Designing a minibinder against protein VAC14 homolog

The target is protein VAC14 homolog.

Target sequence: DIVTESNQFDLVGFIPLLRERIYSNNQYARQFIISWILVLESVPDINLLDYLPEILDGLFQILGDNSKEIRKMCEVALGEFLKEIKKNPSSVKFAEMANILVIHCQAADDLIQLTAMCWMREFIQLAGRVMLPYSSGILTAVLPCLSYDDRKKNIKEVANVCNQSLMKLVIPEDDDMDEAKQSMALLAEPTSEESLSKPEAASS

Starting binder sequence: MSAFARRYARLAREMQDLLERFFAAVDALDDDDDDDDDDDDDDDDEENYEFIRSSARELEYLKRQFRSLVESRRRQQ

Co-folded model of the target and the binder:
Amino acid sequence: DIVTESNQFDLVGFIPLLRERIYSNNQYARQFIISWILVLESVPDINLLDYLPEILDGLFQILGDNSKEIRKMCEVALGEFLKEIKKNPSSVKFAEMANILVIHCQAADDLIQLTAMCWMREFIQLAGRVMLPYSSGILTAVLPCLSYDDRKKNIKEVANVCNQSLMKLVIPEDDDMDEAKQSMALLAEPTSEESLSKPEAASS
Amino acid sequence: MSAFARRYARLAREMQDLLERFFAAVDALDDDDDDDDDDDDDDDDEENYEFIRSSARELEYLKRQFRSLVESRRRQQ
């Protein structure tokens, strides 16, 4: 497969431009940047996932853009990245992105917060113990969402899965310890045990 | 090397050229808007916005070319 890739797009030069410009206040620049990310994600010879830690924070900020079109494009881009992460988790730099997720799980913007919480759920489940050094930050972000009312039920439900998944990593699978901790950690069990998986399964 | 590789390299160079020109125009709008001298700023801003819009059209063209390239590669397999 050596025939084509020696002339590949220069990601080394492109990524610094993305990193610098993704925080632009200019809406044309934000639209231009997200459009390029969508194109580059569609090219199979480009491994943009390796550079995701450098642009992820900016992508989450674009989810808060005033333009519905830009927000929608950003949701698509993030969804495709998450799909790639779930497909090949062993090559993913989870630790480099963990604090970015913690920050955005605390966002005031509901779309940002929900999207970040869905990413956190997947990170905890896929990366497992790699996420433990970030557990204090994760809990700081997650626990307040467990008291959300019906308007933010989707965020509350994903946050509850994050909490449960994190507790399983912290607490060994021993019987007696799990039951004592479980009653304290599972305060925010929602009414339905399946509600965690259905909408967010397609969120990528 | 192959026709695919040559098309890819050309599109990549065009993308990089467009990105450089686009952000030069964006920087010009951001830097010059606070100039005390107001004699040519409004006209330059409109020209810069028109350039940015034409660059957006060129971006859409390049996006189509990249999609075509990706589709042609999938068919070669």
């Amino acid at each position: 497969d050596i025939v084509t890739e020696s002339n590949q797009f220069d990601l080394v030069g492109f990524i610094p431009l993305l990193r610098e410009r993704i925080y632009s206040n200019n809406q044309y620049a934000r639209q231009f940047i997200i459009s390029w990310i969508l194109v580059l994600e569609s090219v199979p010879d480009i491994n943009l996932l390796d550079y995701l830690p450098e642009i992820l924070d900016g992508l989450f900020q674009i989810l808060g853009d005033n333009s519905k079109e830009i927000r929608k494009m950003c949701e698509v881009a993030l969804g495709e990245f998450l799909k790639e992460i779930k497909k090949n988790p062993s090559s993913v730099k989870f630790a480099e992105m963990a604090n970015i997720l913690v920050i955005h799980c605390q966002a005031a913007d509901d779309l940002i917060q929900l999207t970040a919480m869905c990413w956190m759920r997947e990170f905890i489940q896929l990366a497992g113990r790699v996420m433990l050094p970030y557990s204090s930050g994760i809990l700081t972000a997650v626990l307040p969402c467990l008291s959300y009312d019906d308007r933010k039920k989707n965020i509350k439900e994903v946050a509850n899965v994050c909490n449960q998944s994190l507790m399983k990593l912290v607490i060994p699978e021993d019987d007696d310890m799990d039951e004592a901790k479980q009653s304290m950690a599972l305060l925010a069990e929602p009414t339905s045990e399946e509600s965690l998986s259905k909408p967010e399964a397609a969120s990528s | 090397m192959s026709a695919f590789a040559r098309r890819y390299a050309r599109l990549a160079r065009e993308m990089q050229d467009l990105l450089e020109r686009f952000f030069a125009a964006v920087d010009a709008l951001d830097d010059d808007d606070d100039d005390d001298d107001d004699d040519d700023d409004d006209d330059d801003d409109e020209e810069n916005y028109e350039f940015i819009r034409s660059s957006a059209r060129e971006l859409e063209y390049l996006k189509r070319q990249f999609r075509s390239l990706v589709e042609s590669r999938r068919r070669q397999q």

Every structure and outcome here is a computed prediction, and no binding has been measured.

Design 1. The edit is F22M, in the binder's first helix, where F22 rests against target Y28, A29 and F32. Predicted binding is essentially unchanged, and the starting sequence remains the working design. M22 keeps only the F32 contact. The pose shifts, bringing binder V26 onto target F32 while binder L19 and L59 leave it and binder F23 leaves target L17. The phenylalanine ring appears dispensable here.

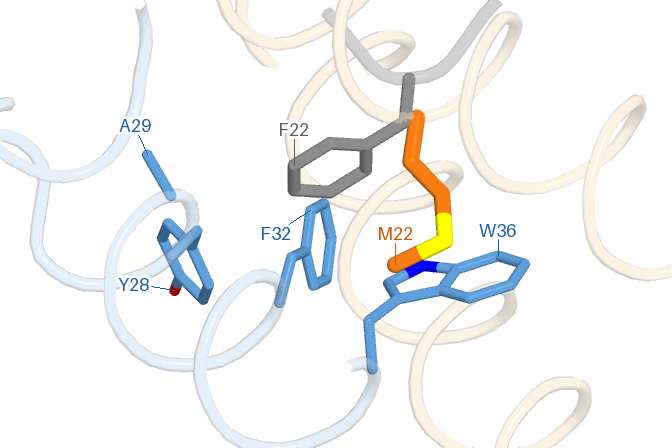
Binder edit F22M beside target Y28, A29, F32 and W36, with the old side chain gray, the new one orange and target residues blue. These views use one predicted model apiece and draw its polar contacts as dashes; the text counts only contacts that most of the models share.

Design 2. K63R changes a lysine in the second helix that lies against target V39. Predicted binding is stronger, and this becomes the working design. R63 keeps V39 and also reaches target S42. In the adjusted pose, binder M15 meets target V39 and binder S55 meets target F32. Arginine preserves the charge while offering a longer reach and a broader tip, which may help the helices settle against the target.

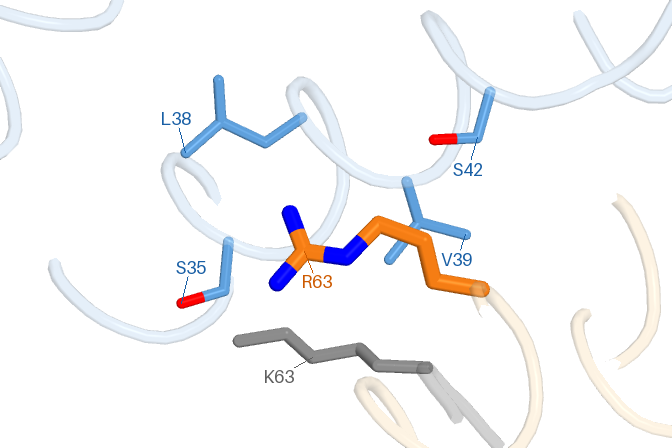
Binder edit K63R with target S35, L38, V39 and S42.

Design 3. L18W replaces a first-helix leucine that touches target F32. The result is far inferior by the score, and the edit is dropped. The binder can no longer be placed with confidence, so there are no new contacts to read. A plausible cause is that the bulky indole does not fit where leucine did.

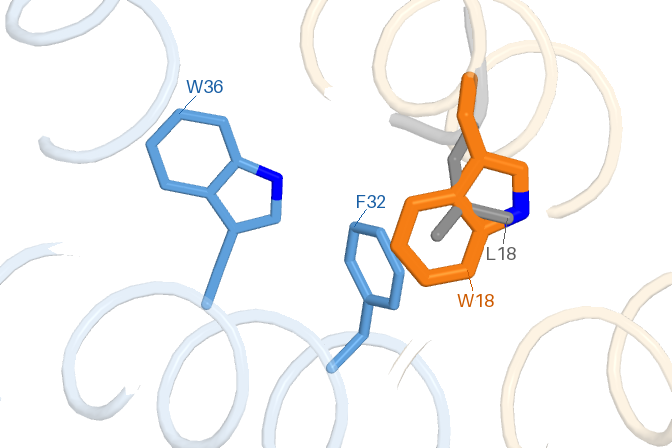
Binder edit L18W with target F32 and W36.

Design 4. The edit A5I falls early in the first helix, at an alanine with no consistent target contact. Predicted binding weakens, and the working design keeps A5. The modelled pose is unreliable, and lost contacts cannot explain it. Isoleucine branches close to the backbone and favors a helix less than alanine does, which might matter here.

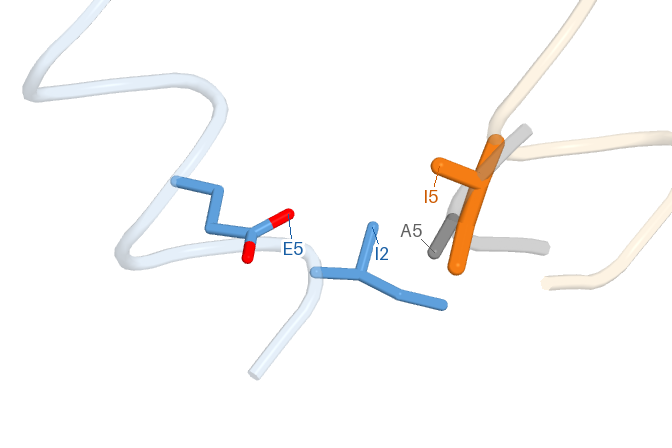
Binder edit A5I with target I2 and E5.

Design 5. M1Y and Y8I are made together. In the working design, the terminal M1 has no lasting hold on the target, while Y8, in the first helix, leans on target V43. The pair is inferior by the score, and neither edit is kept. No dependable pose emerges. Removing the ring that meets V43 is a possible cause, but the two effects cannot be separated.

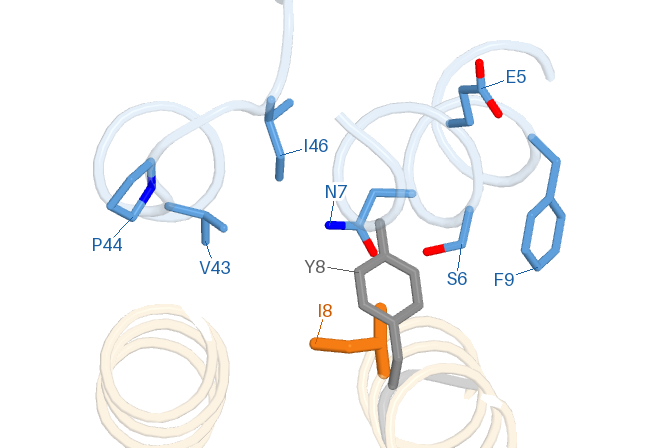
Binder edit Y8I with nearby target residues, including N7, F9, V43 and P44.

Design 6. L18F puts phenylalanine in place of the leucine next to target F32. Predicted binding is weaker, though the loss is smaller than with tryptophan, and L18 stays. The binder's placement is again uncertain. Both aromatic replacements are consistent with limited room at this position, the larger ring costing more.

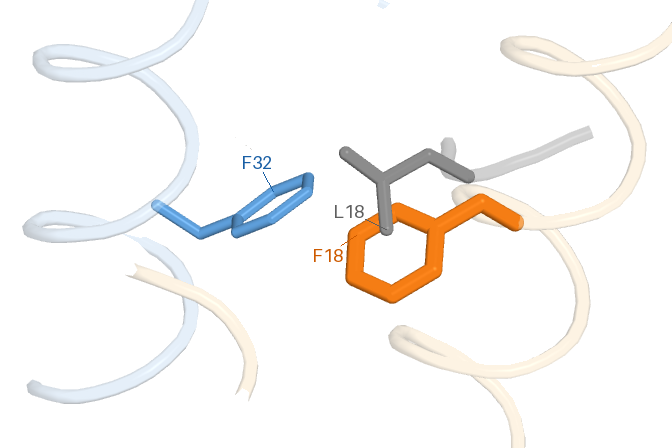
Binder edit L18F with target F32.

Design 7. Y8M is a single edit to the tyrosine that contacts target V43. By the score it is inferior, so it is set aside. M8 only grazes target F9, the V43 contact is gone, and binder S55 comes away from target F32. Neither methionine nor the earlier isoleucine has tyrosine's broad ring or hydroxyl, suggesting that hydrophobicity alone is not enough here.

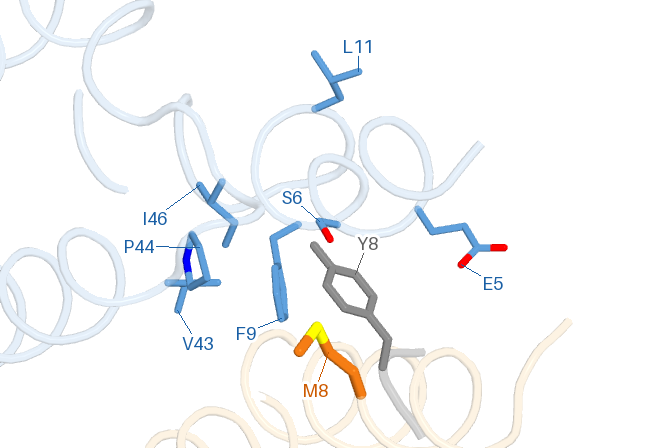
Binder edit Y8M with nearby target residues, including F9, V43, P44 and I46.

Design 8. F66S changes a second-helix phenylalanine that sits against target L11 and V43. The edit gives weaker predicted binding and is not carried forward. The complex has no trustworthy pose. A small polar serine probably cannot cover the nonpolar patch that the ring occupied.

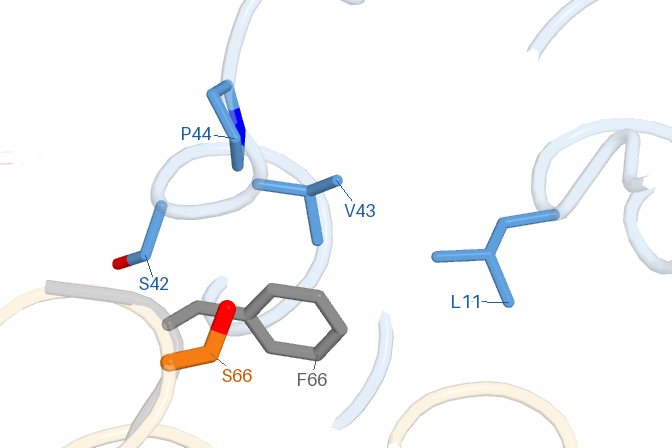
Binder edit F66S, laid onto the working design's pose, with target L11, S42, V43 and P44.

Design 9. L18A and F22Y alter neighboring turns of the first helix. L18 touches target F32, and F22 touches target Y28, A29 and F32. Predicted binding is much weaker, and both edits are discarded. The prediction settles on no clear arrangement. Alanine may leave a gap, or tyrosine's hydroxyl may be poorly accommodated, and this design cannot distinguish the two.

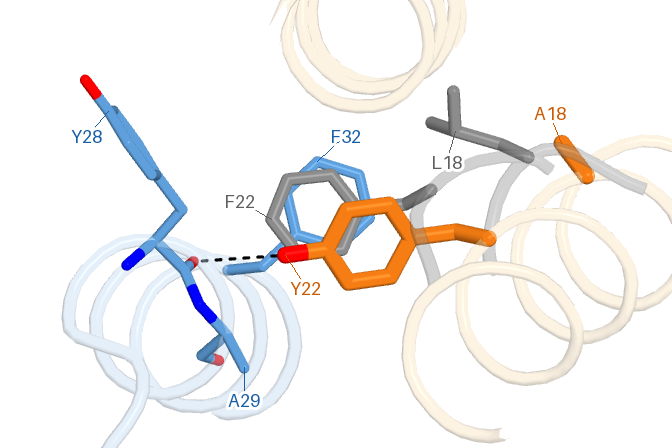
Binder edits F22Y and L18A with target Y28, A29 and F32.

Design 10. F4Y is paired with F22E. F4, near the start of the first helix, has no regular target contact, while F22 lies on target Y28, A29 and F32. The pair is superior by the score, and both edits enter the working design. Y4 just brushes target P44 and D45. E22 lies against target F32 and forms a hydrogen bond with target W36, whose indole NH is a natural partner for a carboxylate. The pose also moves. Binder A12 gains target Q8, and binder M15 and Q16 gain target F9 while leaving target V39 and F14, respectively. Binder L18 comes off target F32. The hydrogen bond is an appealing explanation, but neither edit is tested alone, so the gain belongs to the pair.

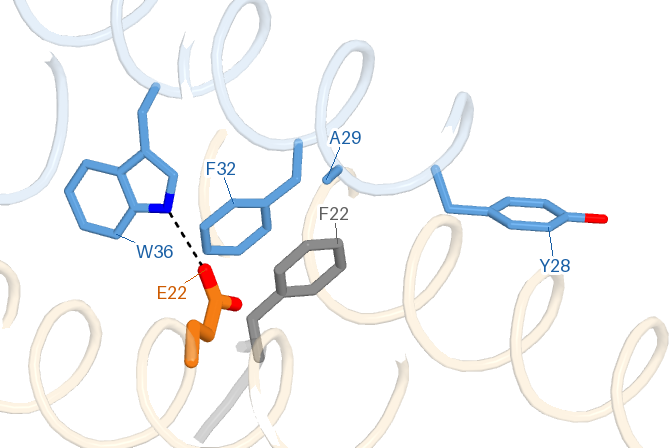
Binder edit F22E with target Y28, A29, F32 and W36.

Design 11. E22Y replaces the glutamate that touches target F32 and hydrogen-bonds to target W36. Predicted binding falls sharply, and E22 is retained. No reliable pose is found. Tyrosine presumably cannot reproduce the bond to W36, but that may not be the whole reason, since phenylalanine and methionine are tolerated in the earlier background without it. Both designs containing Y22 fare badly, hinting that a rigid ring extended by a hydroxyl fits poorly.

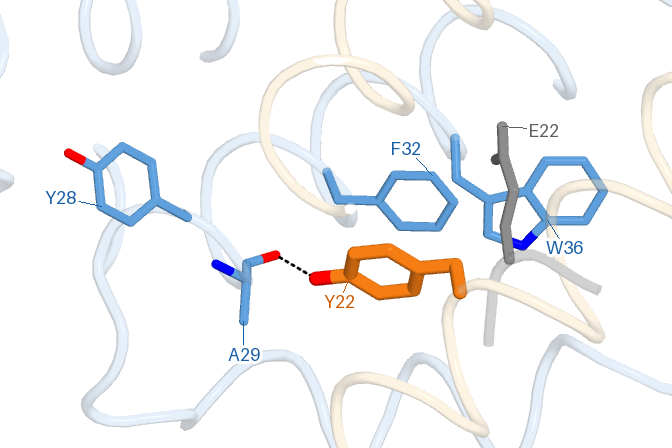
Binder edit E22Y with target Y28, A29, F32 and W36.

Design 12. A9G and F66H place an edit in each helix. A9 makes no persistent target contact, and F66 now rests on target V43 and P44. This combination is far inferior by the score and is dropped. The binder's position becomes uncertain. Glycine may loosen the first helix, and histidine, like serine before it, is more polar than the phenylalanine it replaces. Either or both could be responsible.

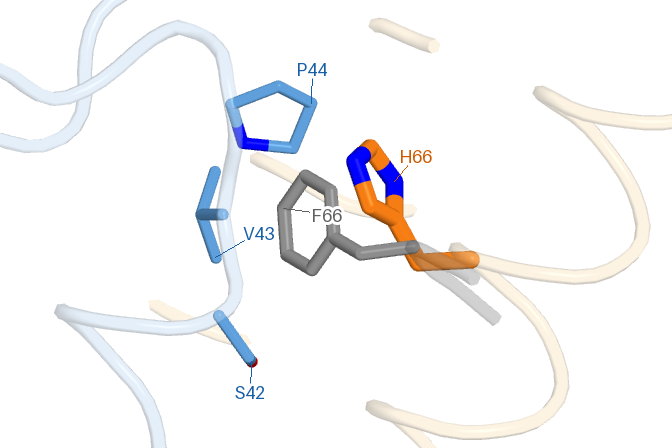
Binder edit F66H with target S42, V43 and P44.

Design 13. The binder edits are D45F and S55W, both in the second helix. Binder D45 skims target Y28, and S55 makes only light contact with target F32. Predicted binding is weaker, leaving the working design as it is. The pose shifts, and W55 packs against target F32 while F45 finds no stable partner on the target. The contacts do not clearly explain the loss, and they show that added aromatic packing need not improve the prediction.

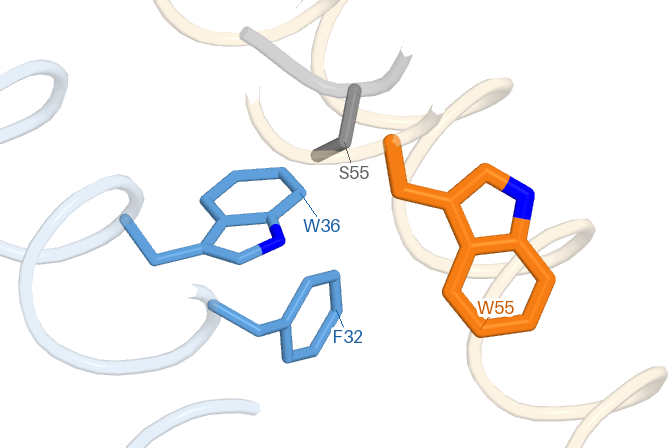
Binder edit S55W with target F32 and W36.

Design 14. L18V shortens the first-helix leucine, which in the current pose lies against target W36. The edit strengthens predicted binding and joins the working design. V18 keeps the W36 contact, so the list of partners does not account for the gain. A compact nonpolar side chain may simply fit better. That agrees with the losses for tryptophan and phenylalanine, although those come from an earlier pose. Alanine may be too small, but it is tried only together with F22Y.

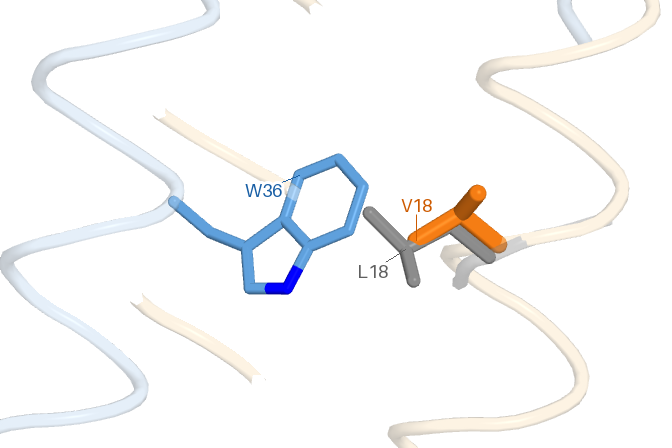
Binder edit L18V with target W36.

Design 15. N48F and Y49E change adjacent residues early in the second helix. N48 lies against target Y28, which Y49 touches only lightly. By the score the design is far inferior, and neither edit is kept. Its pose cannot be assigned with confidence. The added bulk at 48 could crowd target Y28, or the new charge at 49 could unsettle an already acidic stretch of the binder.

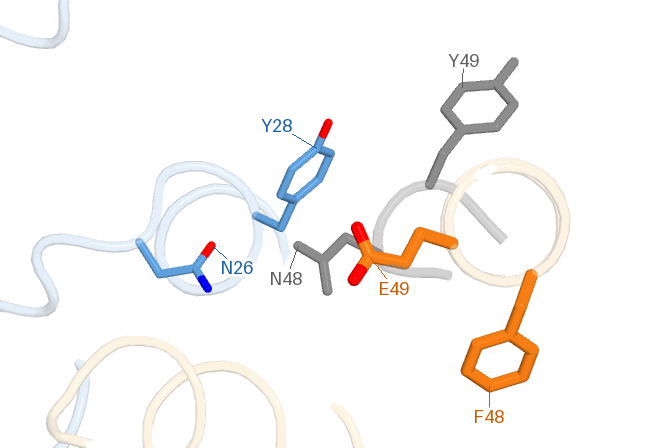
Binder edits N48F and Y49E, laid onto the working design's pose, with target N26 and Y28.

The best overall is design 14, which carries F4Y, L18V, F22E and K63R. It is far superior to the start by the score, and its interface is predicted with confidence.

Final binder sequence: MSAYARRYARLAREMQDVLEREFAAVDALDDDDDDDDDDDDDDDDEENYEFIRSSARELEYLRRQFRSLVESRRRQQ

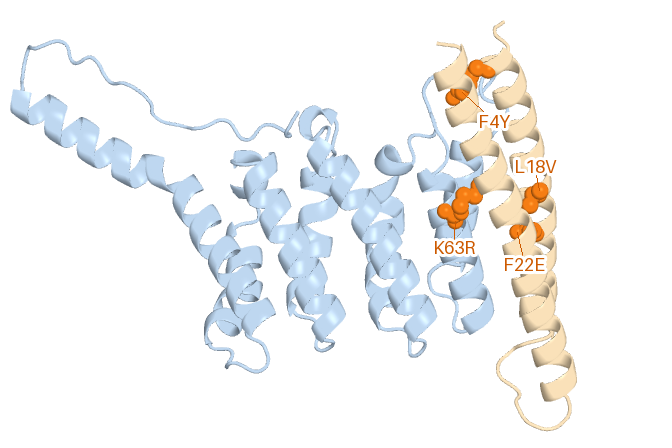
The whole final complex, with the target pale blue, the binder pale orange and side chains that differ from the start as orange spheres.

The predictions favor nonpolar coverage of target F9, F14, F32, W36, V39 and V43, with a few well-placed polar partners. Binder M15, V18, L19, F23 and L59 gather around target W36, and binder V26, F51 and I52 cover target F32. Binder E22 hydrogen-bonds to target W36, Q16 hydrogen-bonds to the backbone of target D10, and D27 forms a salt bridge with target R21. Most of these positions are never edited, so their roles rest on the modelled structure alone.

Among the tested binder positions, the predictions favor tyrosine at 8 and phenylalanine at 66, both on target V43 and P44, with Y8 also hydrogen-bonding to the P44 backbone. They prefer a compact aliphatic residue at 18, glutamate at 22 alongside Y4, and arginine at 63, although neither Y4 nor R63 is a steady contact in the final complex. They disfavor aromatic rings at 18, tyrosine at 22, nonaromatic replacements at 8, polar residues at 66 and isoleucine at 5. The paired edits that add aromatic bulk to the second helix, near target Y28 and F32, also weaken predicted binding.